# Substitutions in an antibody Fv against a Campylobacter flavohemoprotein

The target is a truncated flavohemoprotein from Campylobacter jejuni subsp. doylei: MTKEQIQIVKDCVPILQNNGKDLTKEFYRIMFNDYPEIKPMFNMEKQISGEQPEVLAMAILMAAKNIENLENMRSFVDKVAITHVNLGVKEEYYPIVGACLLKAIKNLLNPDETTLQAWEVAYGKIAEFYINIEKKLYDK

The starting antibody Fv: VH: QVQLKESGPDLVQPSQTLSLTCTVSGFSLTDYDVHWVRQPPGKGLEWVGTLYKIGVTKYNSALKSRLSISRDTSKNQVFLKLSSLETEDTAMYYCTRENFTLEEGGSFDYWGQGTSVTVSS VL: DIQMTQTTSSLSASLGDRVTFSCRASQDVYKLLNWYQQKPDGTVKLLIFYASKLHSGVPSRFSGSGSGTDYSLTIANLEQEDFATYFCQQLLSYPPTFGSGTKLEIK

Folding the sequences together gives this model.
């Protein structure tokens, strides 16, 4: 990521704080509509209840603030990765999640193309970080 | 009714190996992570290590060379072994369960009563 | 390592009082911050997780607040059983770390 892209992602933090619940709901709506085969994996009762949408929004905020060094949140990331391994989350699901997230950002926030590209690159870094950890857990 | 209980010797000598057992009930070791935490007399709590529900371990770097955590899931037991004991290993030792969700993060939601270990010649 | 600072080592209060405990993290912990009670016999119980959520069975006179680096635990209407030591803990990064604790003593 360039320094300019990093700044764009960090500048989105206040917007994400204000729209995190709506972003999460739009993300799941798009994903379950466009990729219904993924539903069983996401434990639909917990994800749809809306009971804790702040965790997804907080994870996005943490990623935005720590995009230069994701090791700063490693204990949390490890637990998410273990959850993904237990659910059978596959590496090929990450592009699907990314596409749905970017579409939800586009639909709710109507950002310019430069901002969307910055988030696309940021998601790629986050996904790679999780994929690498999860590969080590699956190899066990 | 979730319970954890530590057991093991209360007095050990330097250079020996400490062996502690955490016996759990009310949950499966394949569903929750278990941690060991210790507290030296008059001091704060120090994380020793984690046994993840998938069987992987993570250790405090200061103890890693002397530390082994394992389990027997059929007996509902988690084990702590700390070799080459020093007097500084004198502490109350706790096992505790971590509950983690994507929505709420992690917390050590249930603790054992603790077992006191003294390392003295 | 993330340092968890509880600068006050002890507090004195009377039954029925309201007390507040402070905890500061050396960096943002994103509300991945828990509060524990330790009784004199060494028994430890979770009170608050995710900065402000009450663990099952904990009385509503306990509450937590904060974000970023600064967090607080408040006990309203102190009862006899509340005289104990209170620890904060972060679970963002390794190692998980605890504050040194604040002991609540009867005045």
């Amino acid at each position: 990521m360039t320094k300019e892209q990093i700044q764009i992602v960090k500048d989105c933090v206040p917007i994400l704080q204000n729209n995190g619940k709506d972003l999460t709901k739009e993300f799941y709506r798009i994903m379950f509509n466009d990729y219904p085969e993924i539903k069983p994996m996401f434990n639909m009762e917990k994800q749809i209840s809306g009971e804790q949408p702040e965790v997804l929004a907080m994870a996005i905020l943490m990623a935005a603030k720590n995009i230069e060094n994701l090791e700063n949140m490693r204990s949390f990331v490890d637990k998410v990765a273990i959850t993904h391994v237990n659910l059978g989350v596959k590496e090929e699901y990450y592009p699907i999640v990314g596409a749905c997230l970017l579409k939800a950002i586009k639909n709710l926030l109507n950002p310019d193309e430069t901002t969307l590209q910055a988030w696309e690159v940021a998601y790629g870094k986050i996904a790679e970080f999780y994929i690498n950890i999860e590969k080590k857990l699956y190899d066990k | 009714q979730v319970q954890l209980k530590e057991s093991g010797p209360d007095l050990v000598q330097p250079s020996q190996t400490l062996s502690l057992t955490c016996t759990v009930s009310g949950f499966s070791l394949t569903d929750y992570d278990v941690h060991w935490v210790r507290q030296p007399p008059g001091k704060g709590l120090e994380w020793v290590g984690t046994l993840y529900k998938i069987g992987v371990t993570k250790y405090n770097s200061a103890l890693k060379s002397r530390l082994s955590i394992s389990r027997d899931t059929s007996k509902n037991q988690v084990f702590l072994k700390l070799s080459s004991l020093e007097t500084e290993d004198t502490a109350m030792y706790y096992c505790t369960r971590e509950n983690f969700t994507l929505e709420e993060g992690g917390s050590f939601d249930y603790w054992g009563q603790g077992t006191s270990v003294t390392v003295s010649s | 390592d993330i340092q968890m600072t509880q600068t006050t080592s002890s507090l004195s209060a009377s039954l029925g009082d309201r007390v507040t405990f402070s905890c500061r993290a050396s960096q943002d912990v994103y509300k991945l911050l828990n509060w524990y009670q330790q009784k004199p016999d060494g028994t430890v119980k979770l009170l608050i997780f995710y900065a402000s959520k009450l663990h099952s069975g904990v009385p509503s006179r306990f509450s937590g607040s904060g974000s970023g680096t600064d967090y607080s635990l408040t006990i309203a209407n102190l009862e006899q059983e509340d005289f104990a030591t209170y620890f904060c803990q972060q679970l963002l990064s390794y190692p998980p770390t605890f504050g040194s604790g604040t002991k609540l003593e009867i005045k």

The site is mostly helical. It includes hydrophobic target residues such as M62, M73, F76, V80 and I82, interspersed with polar and charged ones such as K65, R74, S75, D78 and K79.

Binder residues are marked HC (heavy chain) or LC (light chain) and numbered sequentially along each chain. Each variant is compared with its parent, the best design up to that point. All structures and binding effects are computed rather than measured, and rest on how a structure prediction model rates the interface.

## 1. What does L to K at LC position 92 do?

LC L92, in CDR-L3, rests against target M73 and forms backbone hydrogen bonds with target S75 and F76. The variant is predicted to bind much more weakly. No reliable pose emerges, perhaps because a charge is poorly tolerated against methionine.

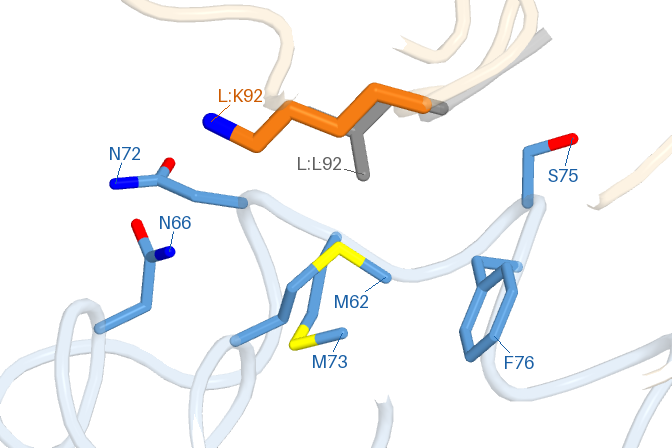
L to K at LC position 92, with the old side chain gray, the new one orange, and target residues including M73, S75 and F76 blue. The close-ups each come from a single predicted structure, whose polar contacts are dashed; the text goes by what most predictions agree on, which may be fewer bonds.

## 2. How does Y to F at LC position 30 fare?

In CDR-L1, LC Y30 lies against target M62 and K65 and hydrogen-bonds to target N66. Far superior by the score, this variant becomes the parent. Phenylalanine keeps the packing without the hydrogen bond, which suggests that the hydroxyl costs more to bury than its bond repays.

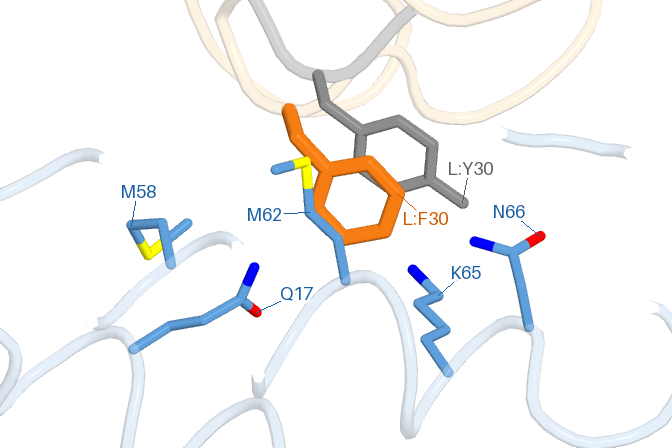
Y to F at LC position 30, with target M62, K65 and N66.

## 3. What follows from E to M at HC position 98?

HC E98, in CDR-H3, lies along target K79 and forms a salt bridge with it. Predicted binding is much weaker with methionine. The complex cannot be placed with confidence, probably because a neutral side chain cannot balance the lysine's charge.

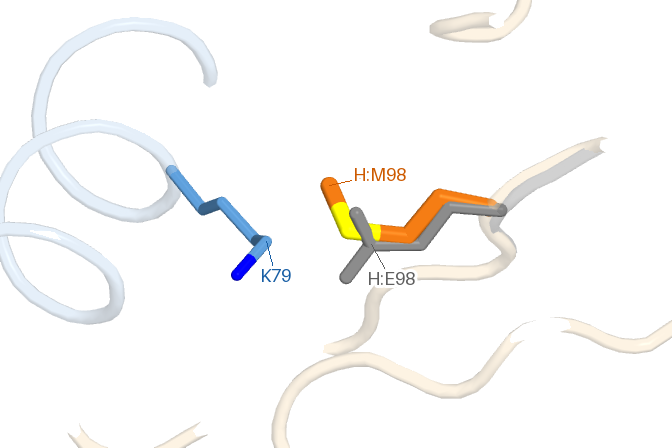
E to M at HC position 98, overlaid on the parent's pose beside target K79.

## 4. What about S to R at LC position 93?

LC S93, in CDR-L3, only grazes target N72, R74 and S75. By the score, the variant is far inferior. Its pose is uncertain, and a plausible cause is that arginine brings bulk and a like charge close to target R74.

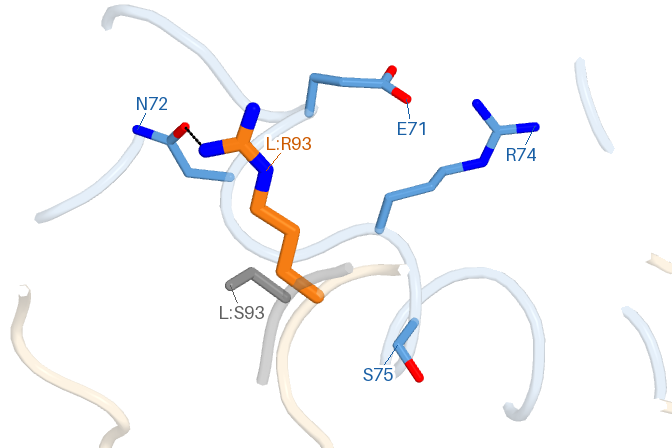
S to R at LC position 93, with target N72, R74 and S75.

## 5. What does Y to F at HC position 52 change?

HC Y52, in CDR-H2, leans on target K79 and I82. This variant is predicted to bind much more weakly. The ring keeps only target I82, HC D33 gains a salt bridge to target K79, and HC F100 loses target V80. In this parent, the hydroxyl may help organize the contacts around the lysine.

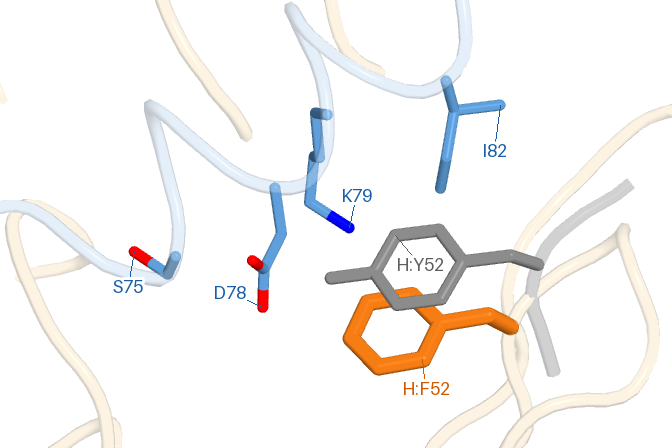
Y to F at HC position 52, with target D78, K79 and I82.

## 6. How does K to R at LC position 53 compare?

LC K53, in CDR-L2, has no consistent contact with the target. Predicted binding is essentially unchanged, and the parent stays. Arginine merely brushes target E54, apparently too lightly to matter.

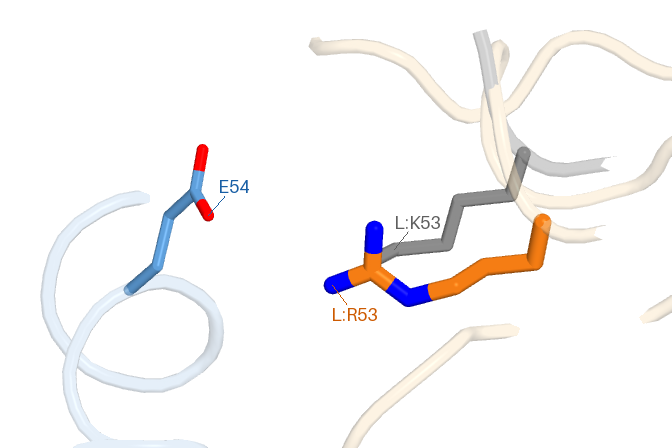
K to R at LC position 53, with target E54.

## 7. What comes of E to R at HC position 104?

HC E104 sits in CDR-H3 without a regular target partner. The variant is predicted to bind more tightly and is carried forward. Arginine's faint contact with target V55 hardly explains this, though reversing the charge may suit nearby target E51.

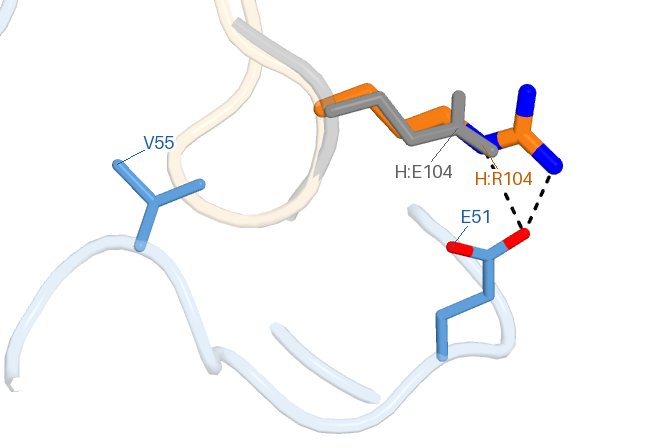
E to R at HC position 104, with target E51 and V55.

## 8. What does F to L at HC position 100 do?

HC F100, in CDR-H3, nestles against target F76, K79 and V80. Leucine proves far inferior by the score. No dependable pose results, and the smaller side chain probably cannot cover the surface that the ring does.

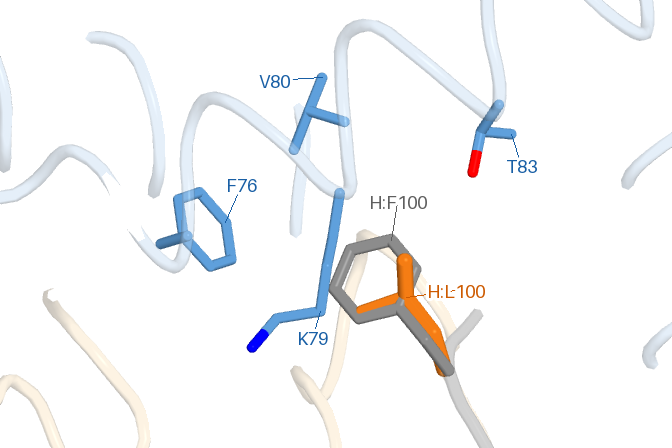
F to L at HC position 100, overlaid on the parent's pose with target F76, K79 and V80.

## 9. How does D to K at HC position 33 fare?

HC D33, in CDR-H1, makes only light contact with target K79. Binding is predicted to be much weaker. The pose becomes uncertain, plausibly because the two lysines repel each other.

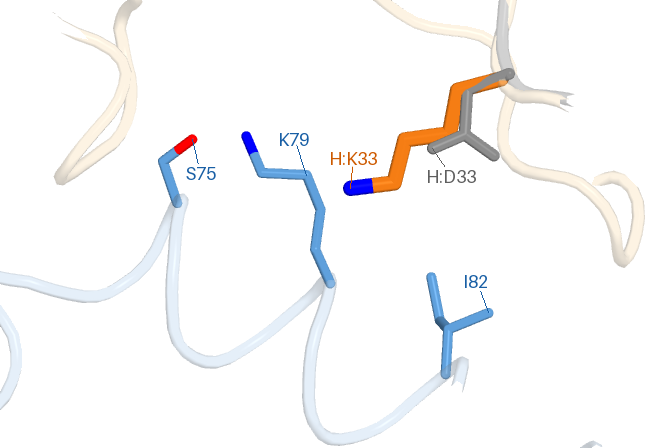
D to K at HC position 33, overlaid on the parent's pose with target S75, K79 and I82.

## 10. What about F to Y at HC position 100?

This substitution adds a hydroxyl to the CDR-H3 ring that meets target F76, K79 and V80. The variant is predicted to bind much more weakly. As with leucine, no trustworthy pose appears, suggesting that the spot needs an aromatic ring without a polar tip.

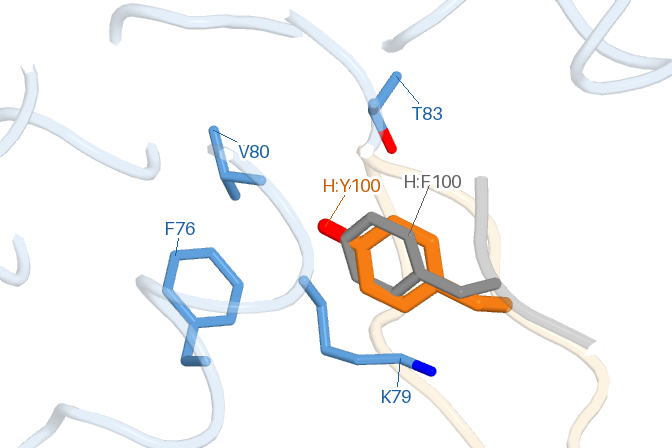
F to Y at HC position 100, with target F76, K79, V80 and T83.

## 11. What follows from Y to F at LC position 94?

LC Y94, in CDR-L3, lies across target R74, S75 and D78, hydrogen-bonding to the aspartate. The variant is inferior by the score. Phenylalanine keeps target R74 and S75 but loses D78. HC Y52 now touches and hydrogen-bonds to that aspartate, and HC D33 pairs with target K79, but these gains apparently do not repay the loss.

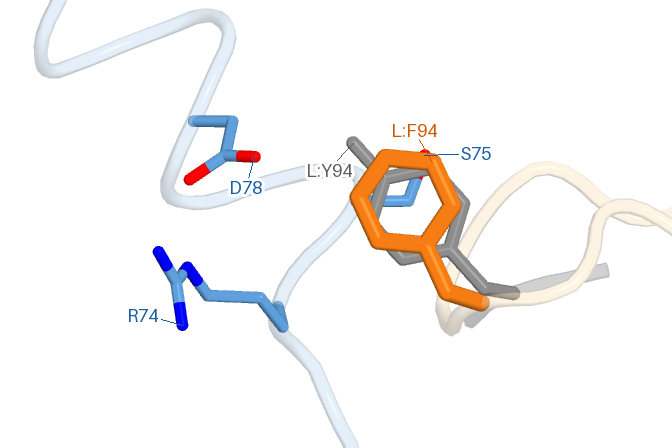
Y to F at LC position 94, with target R74, S75 and D78.

## 12. What does L to W at LC position 32 change?

LC L32, in CDR-L1, fits against target M62 and F76. Much weaker binding is predicted. Tryptophan trades target M62 for M58, HC F100 loses target F76 and V80, and HC E98 loses its packing against target K79. The large ring likely displaces CDR-H3, outweighing new bonds from HC D33 to target K79 and from HC Y52 to target D78.

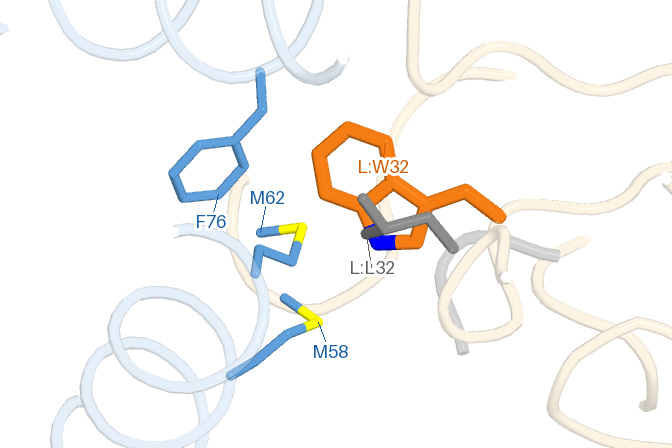
L to W at LC position 32, with target M58, M62 and F76.

## 13. How does P to E at LC position 96 compare?

LC P96, in CDR-L3, makes no lasting target contact. Predicted to bind more tightly, the variant becomes the parent. Glutamate forms a salt bridge with target K79 and both touches and hydrogen-bonds to target S75. The backbones of LC L91 and L92 also gain bonds to that serine, and HC K58 pairs with target D78. The new acid probably ties this polar network together.

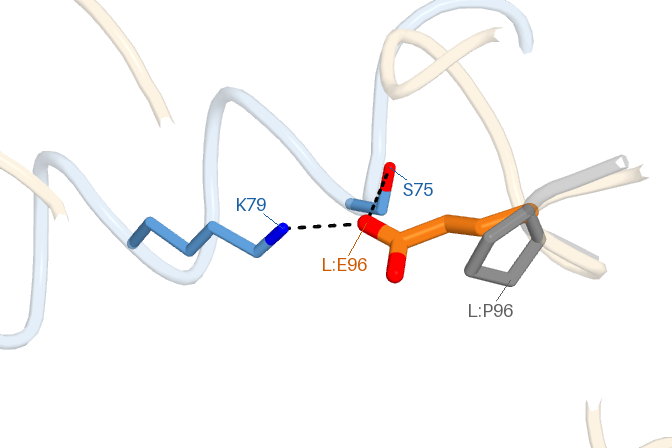
P to E at LC position 96, with target S75 and K79.

## 14. What comes of L to M at HC position 102?

HC L102, in CDR-H3, contacts target E45, V80 and T83. The variant is about level by the score and is not kept. Methionine retains target E45 and V80, so the contact with target T83 seems to matter little.

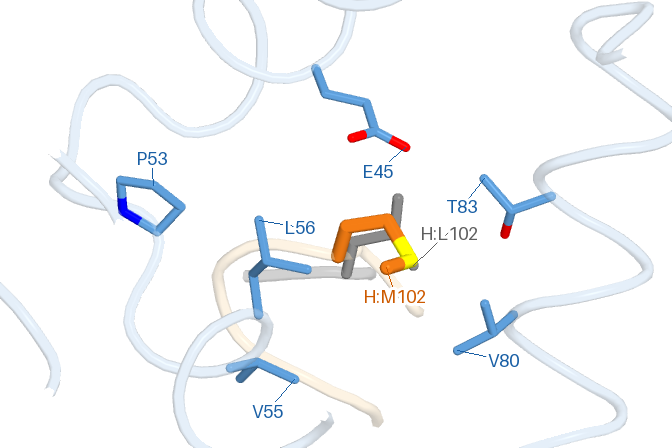
L to M at HC position 102, with target E45, V80 and T83.

## 15. What does Y to F at HC position 52 do in the current parent?

HC Y52 still rests on target K79 and I82, but the parent now carries HC R104 and LC E96. Predicted binding hardly changes this time, and tyrosine stays. Phenylalanine again keeps only target I82, while HC E103 gains target P53 and LC S93 loses a backbone bond to target S75. Extra support for target K79 from LC E96 may make the hydroxyl dispensable, though no variant isolates that effect.

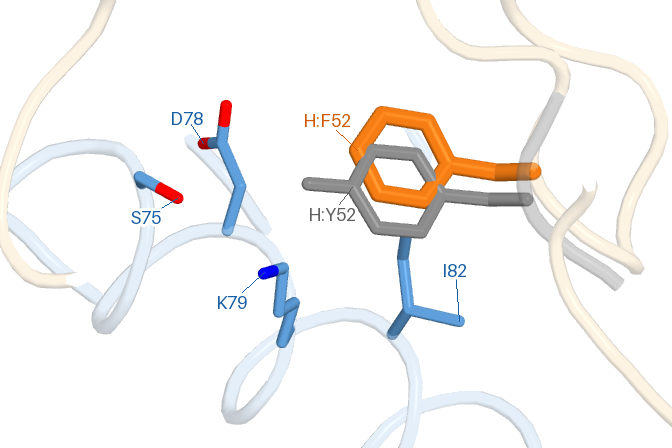
Y to F at HC position 52, with target S75, D78, K79 and I82.

## 16. How does L to Y at HC position 102 fare?

The parent's leucine sits against target E45, V80 and T83. Tyrosine is predicted to bind about as tightly and is not adopted. It meets target L56, T83, H84 and L87 and makes backbone hydrogen bonds with target V55 and L56, while HC V56 reaches target K140. The new contacts seem only to offset those lost, pointing to a tolerant position.

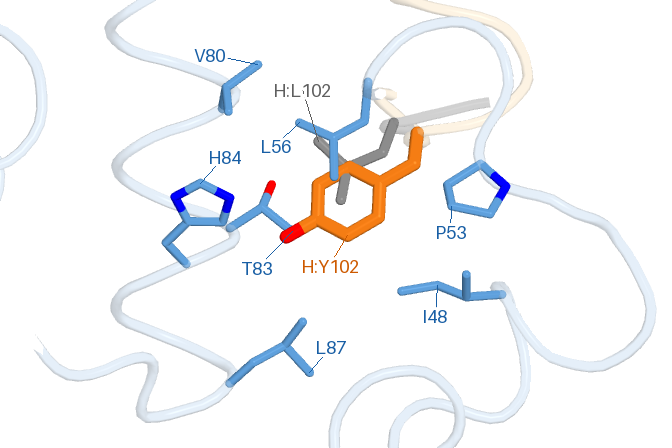
L to Y at HC position 102, with target L56, T83, H84 and L87.

## 17. What about K to H at HC position 58?

HC K58, in CDR-H2, forms a salt bridge with target D78 but lies near the like charge of target R74. By the score the two designs are comparable, so the parent stands. Histidine just skims target D78, and losing an attraction and a repulsion together may roughly cancel.

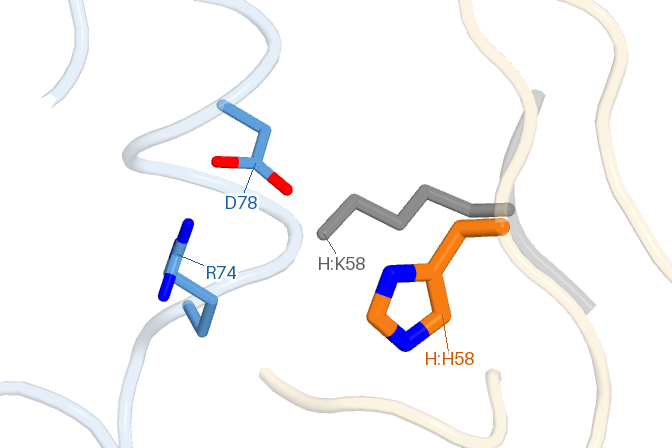
K to H at HC position 58, with target R74 and D78.

## Which design is best overall?

Variant 13 leads, and is far superior to the start by the score. It combines Y to F at LC position 30, E to R at HC position 104 and P to E at LC position 96. In its confidently modelled interface, HC R104 forms a salt bridge with target E51.

Its sequence: VH: QVQLKESGPDLVQPSQTLSLTCTVSGFSLTDYDVHWVRQPPGKGLEWVGTLYKIGVTKYNSALKSRLSISRDTSKNQVFLKLSSLETEDTAMYYCTRENFTLERGGSFDYWGQGTSVTVSS VL: DIQMTQTTSSLSASLGDRVTFSCRASQDVFKLLNWYQQKPDGTVKLLIFYASKLHSGVPSRFSGSGSGTDYSLTIANLEQEDFATYFCQQLLSYPETFGSGTKLEIK

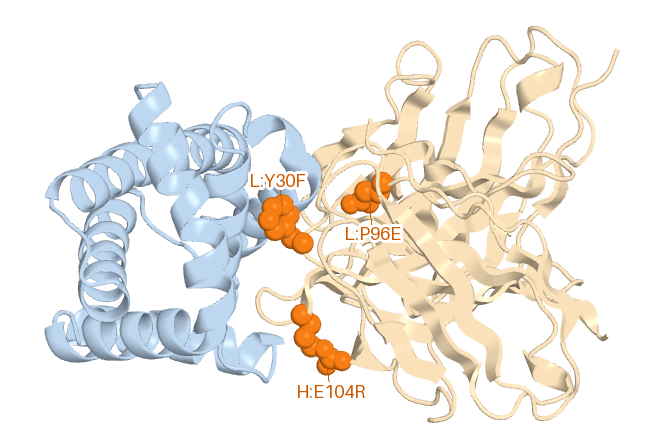
The final complex, with the target pale blue, the binder pale orange and the substituted side chains as orange spheres.

## What does this target want from a binder?

The predictions favor acids around target K79: HC E98 and LC E96 as salt-bridge partners, with HC D33 nearby. They also favor arginine at HC 104 near target E51, and tyrosine at LC 94 to hydrogen-bond with target D78.

On the hydrophobic surfaces, they favor closely fitted nonpolar side chains: HC F100 against target F76 and V80, LC F30 and L32 against target M62, and LC L92 against target M73. HC 58, HC 102 and LC 53 tolerate the alternatives tried, while tyrosine is the safer choice at HC 52, where the hydroxyl's value depends on the parent.

The predictions argue against neutralizing HC 98, placing positive charge at HC 33, LC 92 or LC 93, enlarging LC 32 to tryptophan, and shrinking or hydroxylating HC F100.